Designing a minibinder against the BTB domain of ZBTB7B

The target comes from the BTB domain of human zinc finger and BTB domain-containing protein 7B: CDLTIRTQGLEYRTHRAVLAACSHYFKKLFTEGGGGAVMGAGGSGTATGGAGAGVCELDFVGPEALGALLEFAYTATLTTSS

The starting design is an 84-residue minibinder: SDAELDRALESIFELIFLLDFSDETIERIFRTLLERQGRGKAALIRRVLERLARRARREDPERYRRIVRALKRFDRVVRELFNN

The site is largely nonpolar. Binder helix 1 lies against target F60, V61, A65, A68 and L69. The following loop pairs its backbone with the target stretch around C22 and H24, and binder helix 2 covers target F72 and A76, with a salt bridge to E71.

Every structure and outcome here is computed, and nothing is measured. Each round changes the best design so far, the incumbent.

Q: If the S22I variant were made, would it lose grip on the target?

A: No, its predicted grip tightens, and it becomes the incumbent. This loop position keeps its backbone hydrogen bond with target C22, while isoleucine adds packing against target C22 and H24. Covering that bond with a nonpolar side chain may help. The pose also shifts, however, and binder R36 loses its salt bridge, so the effect is not purely local.

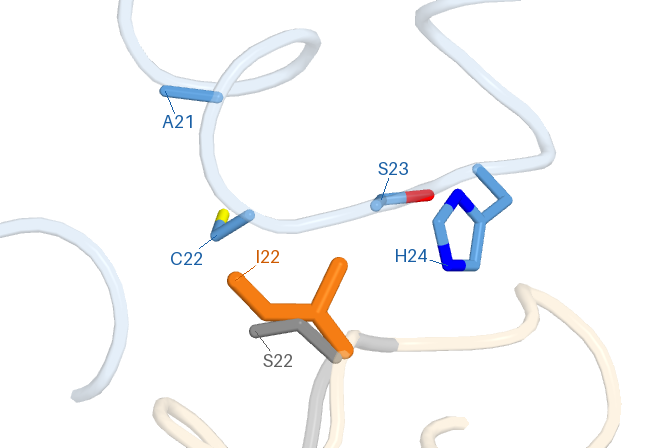
S22I beside target A21, C22, S23 and H24, with the old side chain gray, the new one orange and target residues blue. These views use one predicted model apiece and draw its polar contacts as dashes; some don't hold up in repeat predictions, and the text doesn't count them.

Q: How would you describe the impact of E35R on binding?

A: Negligible, by prediction, so the incumbent stays. The change reverses a charge on helix 2, but neither side chain holds a steady contact with the target. Nearby, binder R28 gains a hydrogen bond to target A76 and binder R36 regains its salt bridge, while binder L15 and L33 lose packing. These shifts may cancel.

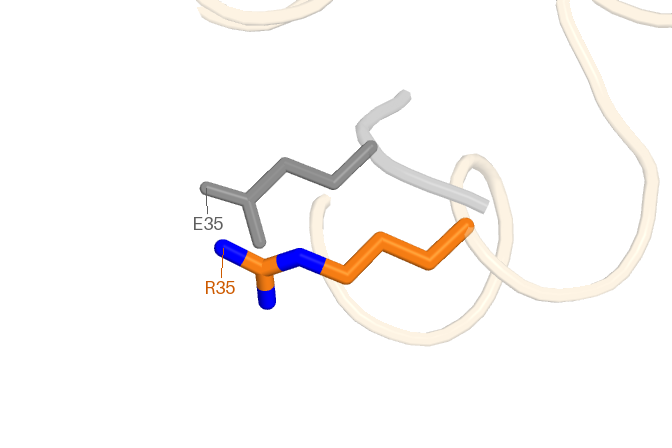
E35R, with no target residue near enough to draw.

Q: Is binding better after T25I and E80D, or not?

A: Not better; predicted binding is about the same, and neither change is kept. On helix 2, isoleucine rests against target C22 as threonine does, so the extra nonpolar surface finds no new partner. Binder position 80, on helix 4, makes no lasting target contact with either acidic side chain.

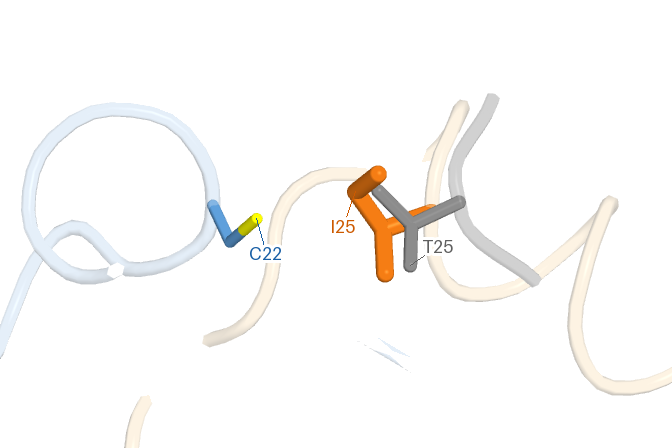
T25I beside target C22.

Q: Would the variant with I12T and T32I bind more weakly than the incumbent, or more strongly?

A: More strongly, the prediction says, and both changes carry forward. On helix 2, I32 gives up threonine's hydrogen bond to the backbone of target A76, but keeps packing against target F72 and A76 and adds T75. On helix 1, T12 reaches target L69 and F72 as well as A68. The salt bridge from binder R36 also returns. This round alone cannot divide the credit.

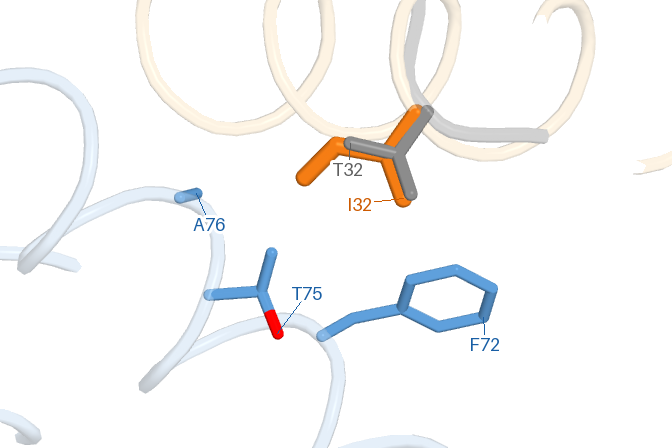
T32I against target F72, T75 and A76, with the old binder laid onto the new pose.

Q: Rank T12I against the incumbent: which binds more strongly?

A: Neither; they look equivalent as modelled, and T12 stays. The restored isoleucine touches target A68 and F72 but not L69. Since undoing I12T costs nothing evident, the previous gain probably comes from T32I, whose nonpolar branch may suit the ring of target F72 and the methyl groups beside it.

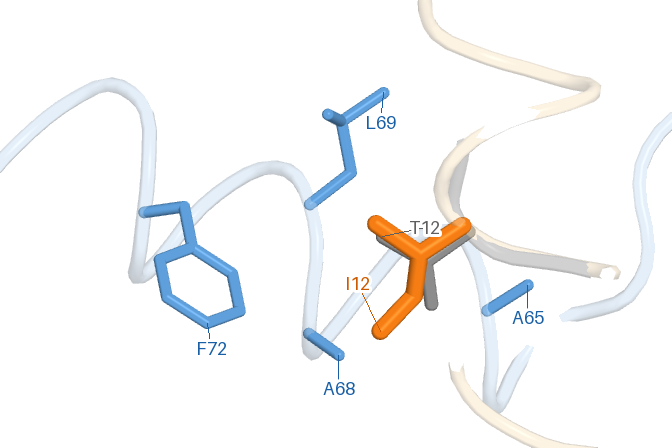
T12I among target A65, A68, L69 and F72.

Q: If the R36Y variant were made, would it lose grip on the target?

A: Yes, its predicted grip loosens greatly, and the change is dropped. Arginine on helix 2 pairs with the negative charge of target E71, whereas neutral tyrosine only grazes target S82. Binder I32 also loses contact with target F72. An earlier design improves while losing this salt bridge, so the damage may reflect disturbed packing as well as the missing charge.

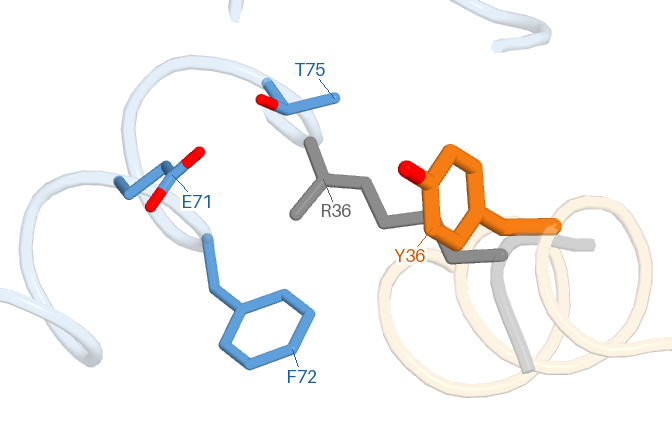
R36Y near target E71, F72 and T75.

Q: How would you describe the impact of I16M on binding?

A: Positive, by prediction, and M16 joins the incumbent. Both side chains reach from helix 1 to target L69, so the contacts do not explain the gain. One possibility is that flexible, unbranched methionine settles against that leucine more comfortably.

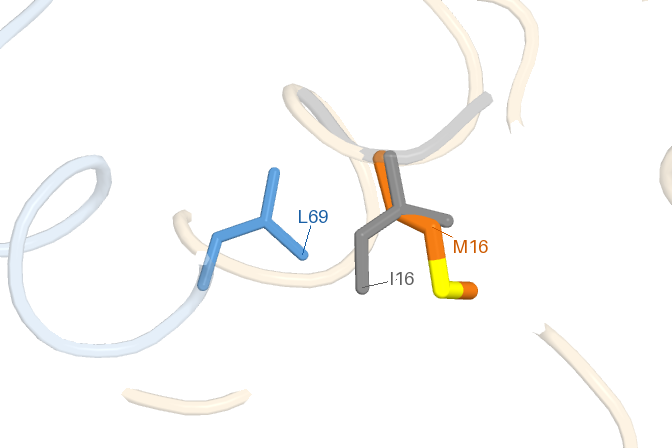
I16M beside target L69.

Q: Is binding better after E35R on this incumbent, or not?

A: Not better; the computed outcome is essentially unchanged, and E35 stays. Arginine again finds no steady partner. Binder L18 and L19 pick up contacts with target M39, to no apparent benefit.

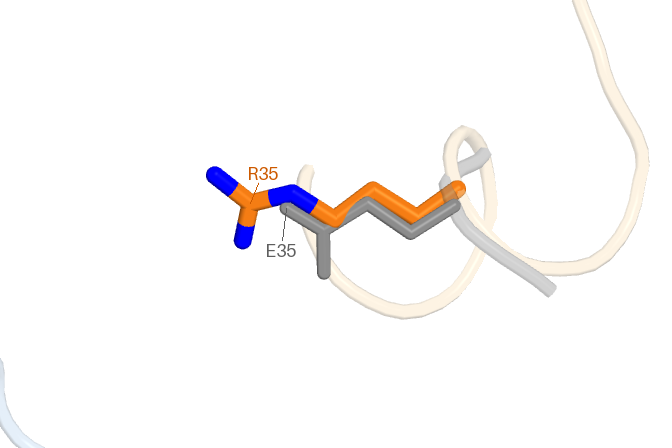
E35R, with no target residue within drawing distance.

Q: Would the L15V variant bind more weakly than the incumbent, or more strongly?

A: Probably neither; the predictions are roughly equal, and L15 stays. Leucine on helix 1 meets target V61, A65, L66 and L69, while the shorter valine keeps only V61 and L69. Some of leucine's contacts therefore seem dispensable.

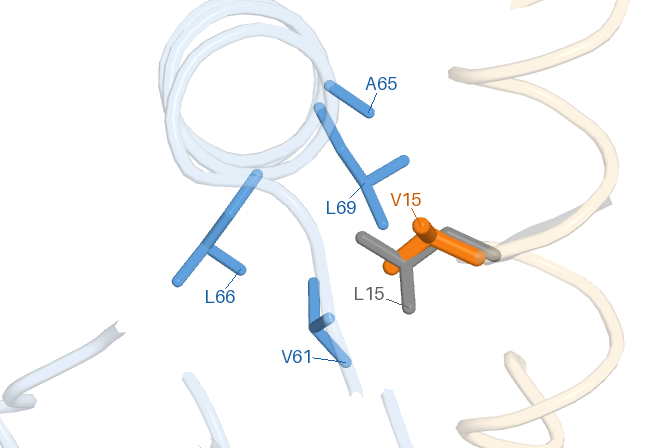
L15V facing target V61, A65, L66 and L69.

Q: Rank I22S with E35R against the incumbent: which binds more strongly?

A: Neither; they are predicted to be about equivalent, so the incumbent stands. Serine preserves the loop's backbone bond to target C22 and still touches H24, though the packing against C22 goes. Binder R35 remains without a steady partner. As E35R alone is neutral here, isoleucine at binder position 22 seems to matter less now than the first round suggests.

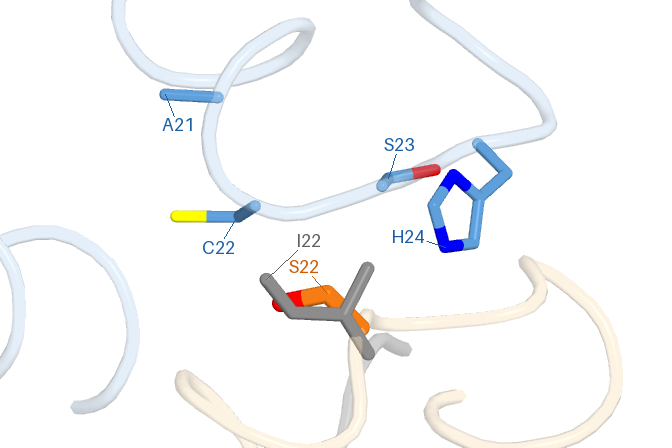
I22S beside target A21, C22, S23 and H24.

Q: If the R28Q variant were made, would it lose grip on the target?

A: No, its modelled grip stays about the same, and R28 is retained. Glutamine on helix 2 lies against target A76 and T80 just as arginine does. This suggests that the position has little need of a positive charge.

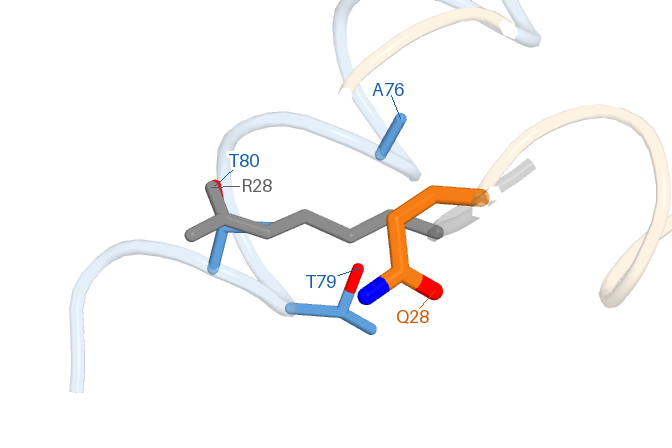
R28Q near target A76, T79 and T80.

Q: How would you describe the impact of T12V and L15F on binding?

A: Negative, by prediction, and both changes are dropped. F15 keeps all of leucine's partners and adds target F60. V12 keeps target L69 but trades A68 and F72 for A65, and binder L33 also loses target F72. The bulky ring may push the binder out of its seat, although the two changes are not tested apart.

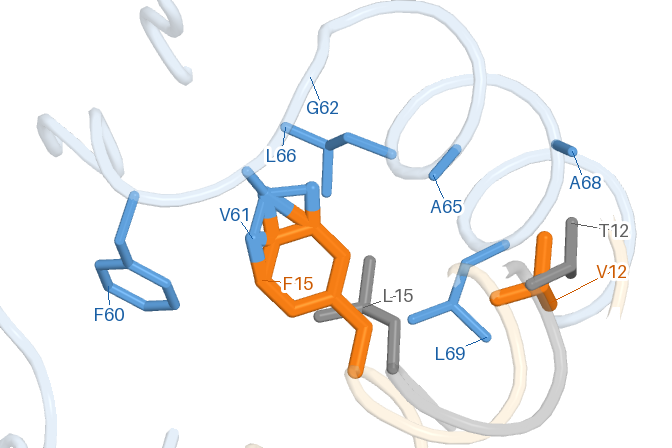
L15F and T12V among target F60, V61, A65, L66, A68 and L69.

Q: Is binding better after L15A, or not?

A: Better, yes, as computed, and A15 carries forward. Alanine touches only target V61, giving up A65, L66 and L69, so the contacts alone do not account for the gain. A very small side chain may let helix 1 sit more easily. That fits the setback in the phenylalanine round, and would mean that branched valine is still too bulky to bring relief.

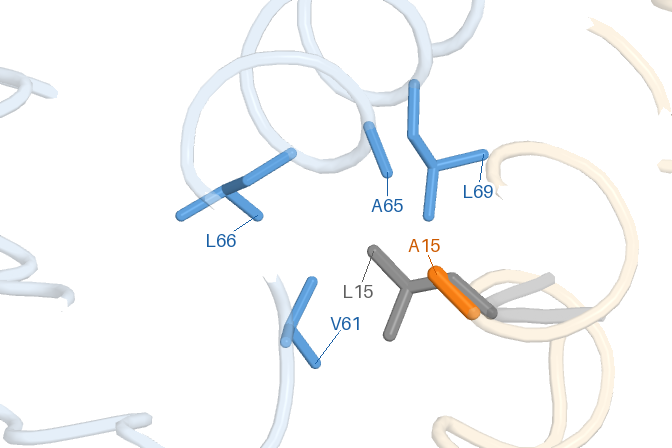
L15A facing target V61, A65, L66 and L69.

Q: Would the variant with T25I and E35R bind more weakly than the incumbent, or more strongly?

A: Slightly more strongly, the prediction says, and both changes are kept. I25 now reaches target A76 as well as C22, and R35 donates a hydrogen bond to the backbone of target S82. Neither contact appears when these changes are tried earlier, so the surrounding design seems to matter. Either or both could supply the small gain.

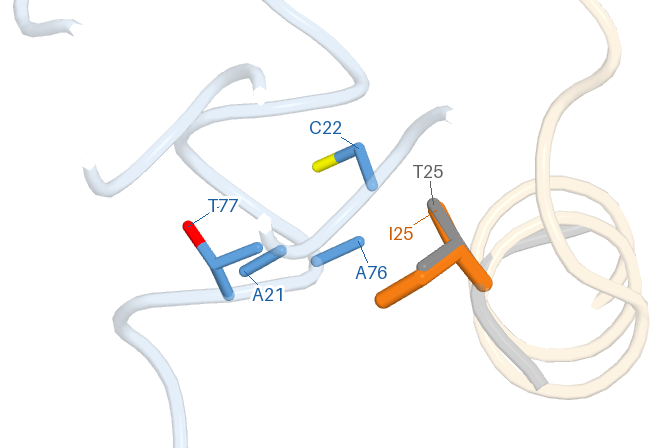
T25I among target A21, C22, A76 and T77.

Q: Rank S11P with R79D against the incumbent: which binds more strongly?

A: Neither; they look alike in prediction, and the incumbent stays. On helix 1, proline rests against target A65, which serine only brushes, but binder I22 loses its packing against target C22. Binder position 79, on helix 4, holds no steady target contact with either charge.

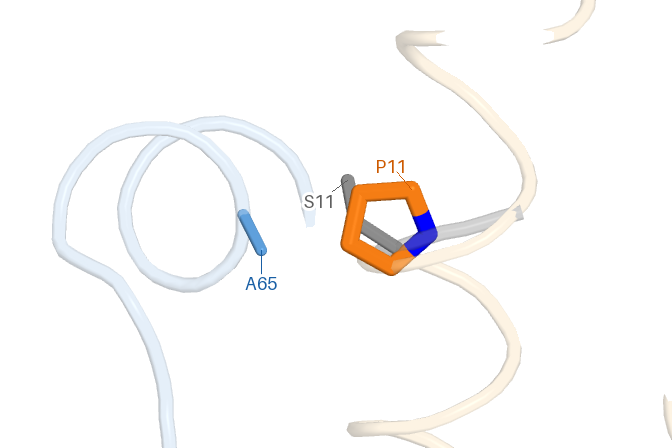
S11P beside target A65.

The best design overall carries I12T, L15A, I16M, S22I, T25I, T32I and E35R: SDAELDRALESTFEAMFLLDFIDEIIERIFRILLRRQGRGKAALIRRVLERLARRARREDPERYRRIVRALKRFDRVVRELFNN

It is predicted to bind far better than the starting design, and its interface is modelled with confidence.

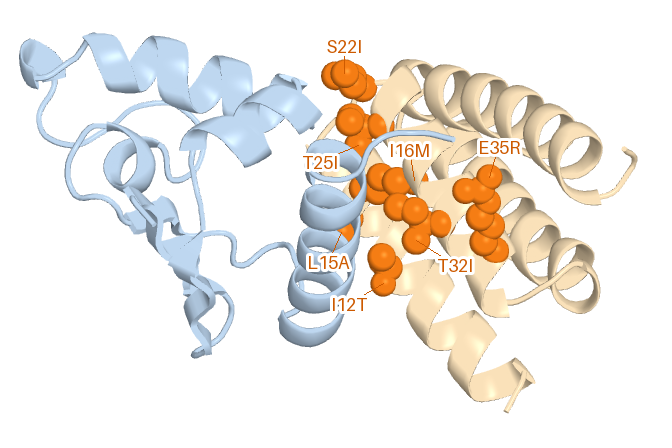
The whole final complex, with the target pale blue, the binder pale orange and side chains that differ from the start as orange spheres.

So what does this target want? The predictions favor a binder whose backbone at positions 19, 20 and 22 hydrogen-bonds to target Y25, H24 and C22, with nonpolar side chains around it. Binder L18 meets target F60, binder L19 sits among target Y25, F26, L58 and F60, and binder F21 spans target C22, S23, L69 and A73. Those side chains are never varied, so their role is read from structure alone. Isoleucine at binder 22 helps early but later appears replaceable.

On helix 1, the predictions favor alanine at 15 and methionine at 16, while 12 accepts threonine or isoleucine. On helix 2, they favor nonpolar cover for target F72 from binder I29, I32 and L33, and arginine at 36 opposite target E71. Binder I25 and R35 together add a little, and position 28 accepts arginine or glutamine. The changes to avoid are tyrosine at binder 36 and phenylalanine at 15 combined with valine at 12.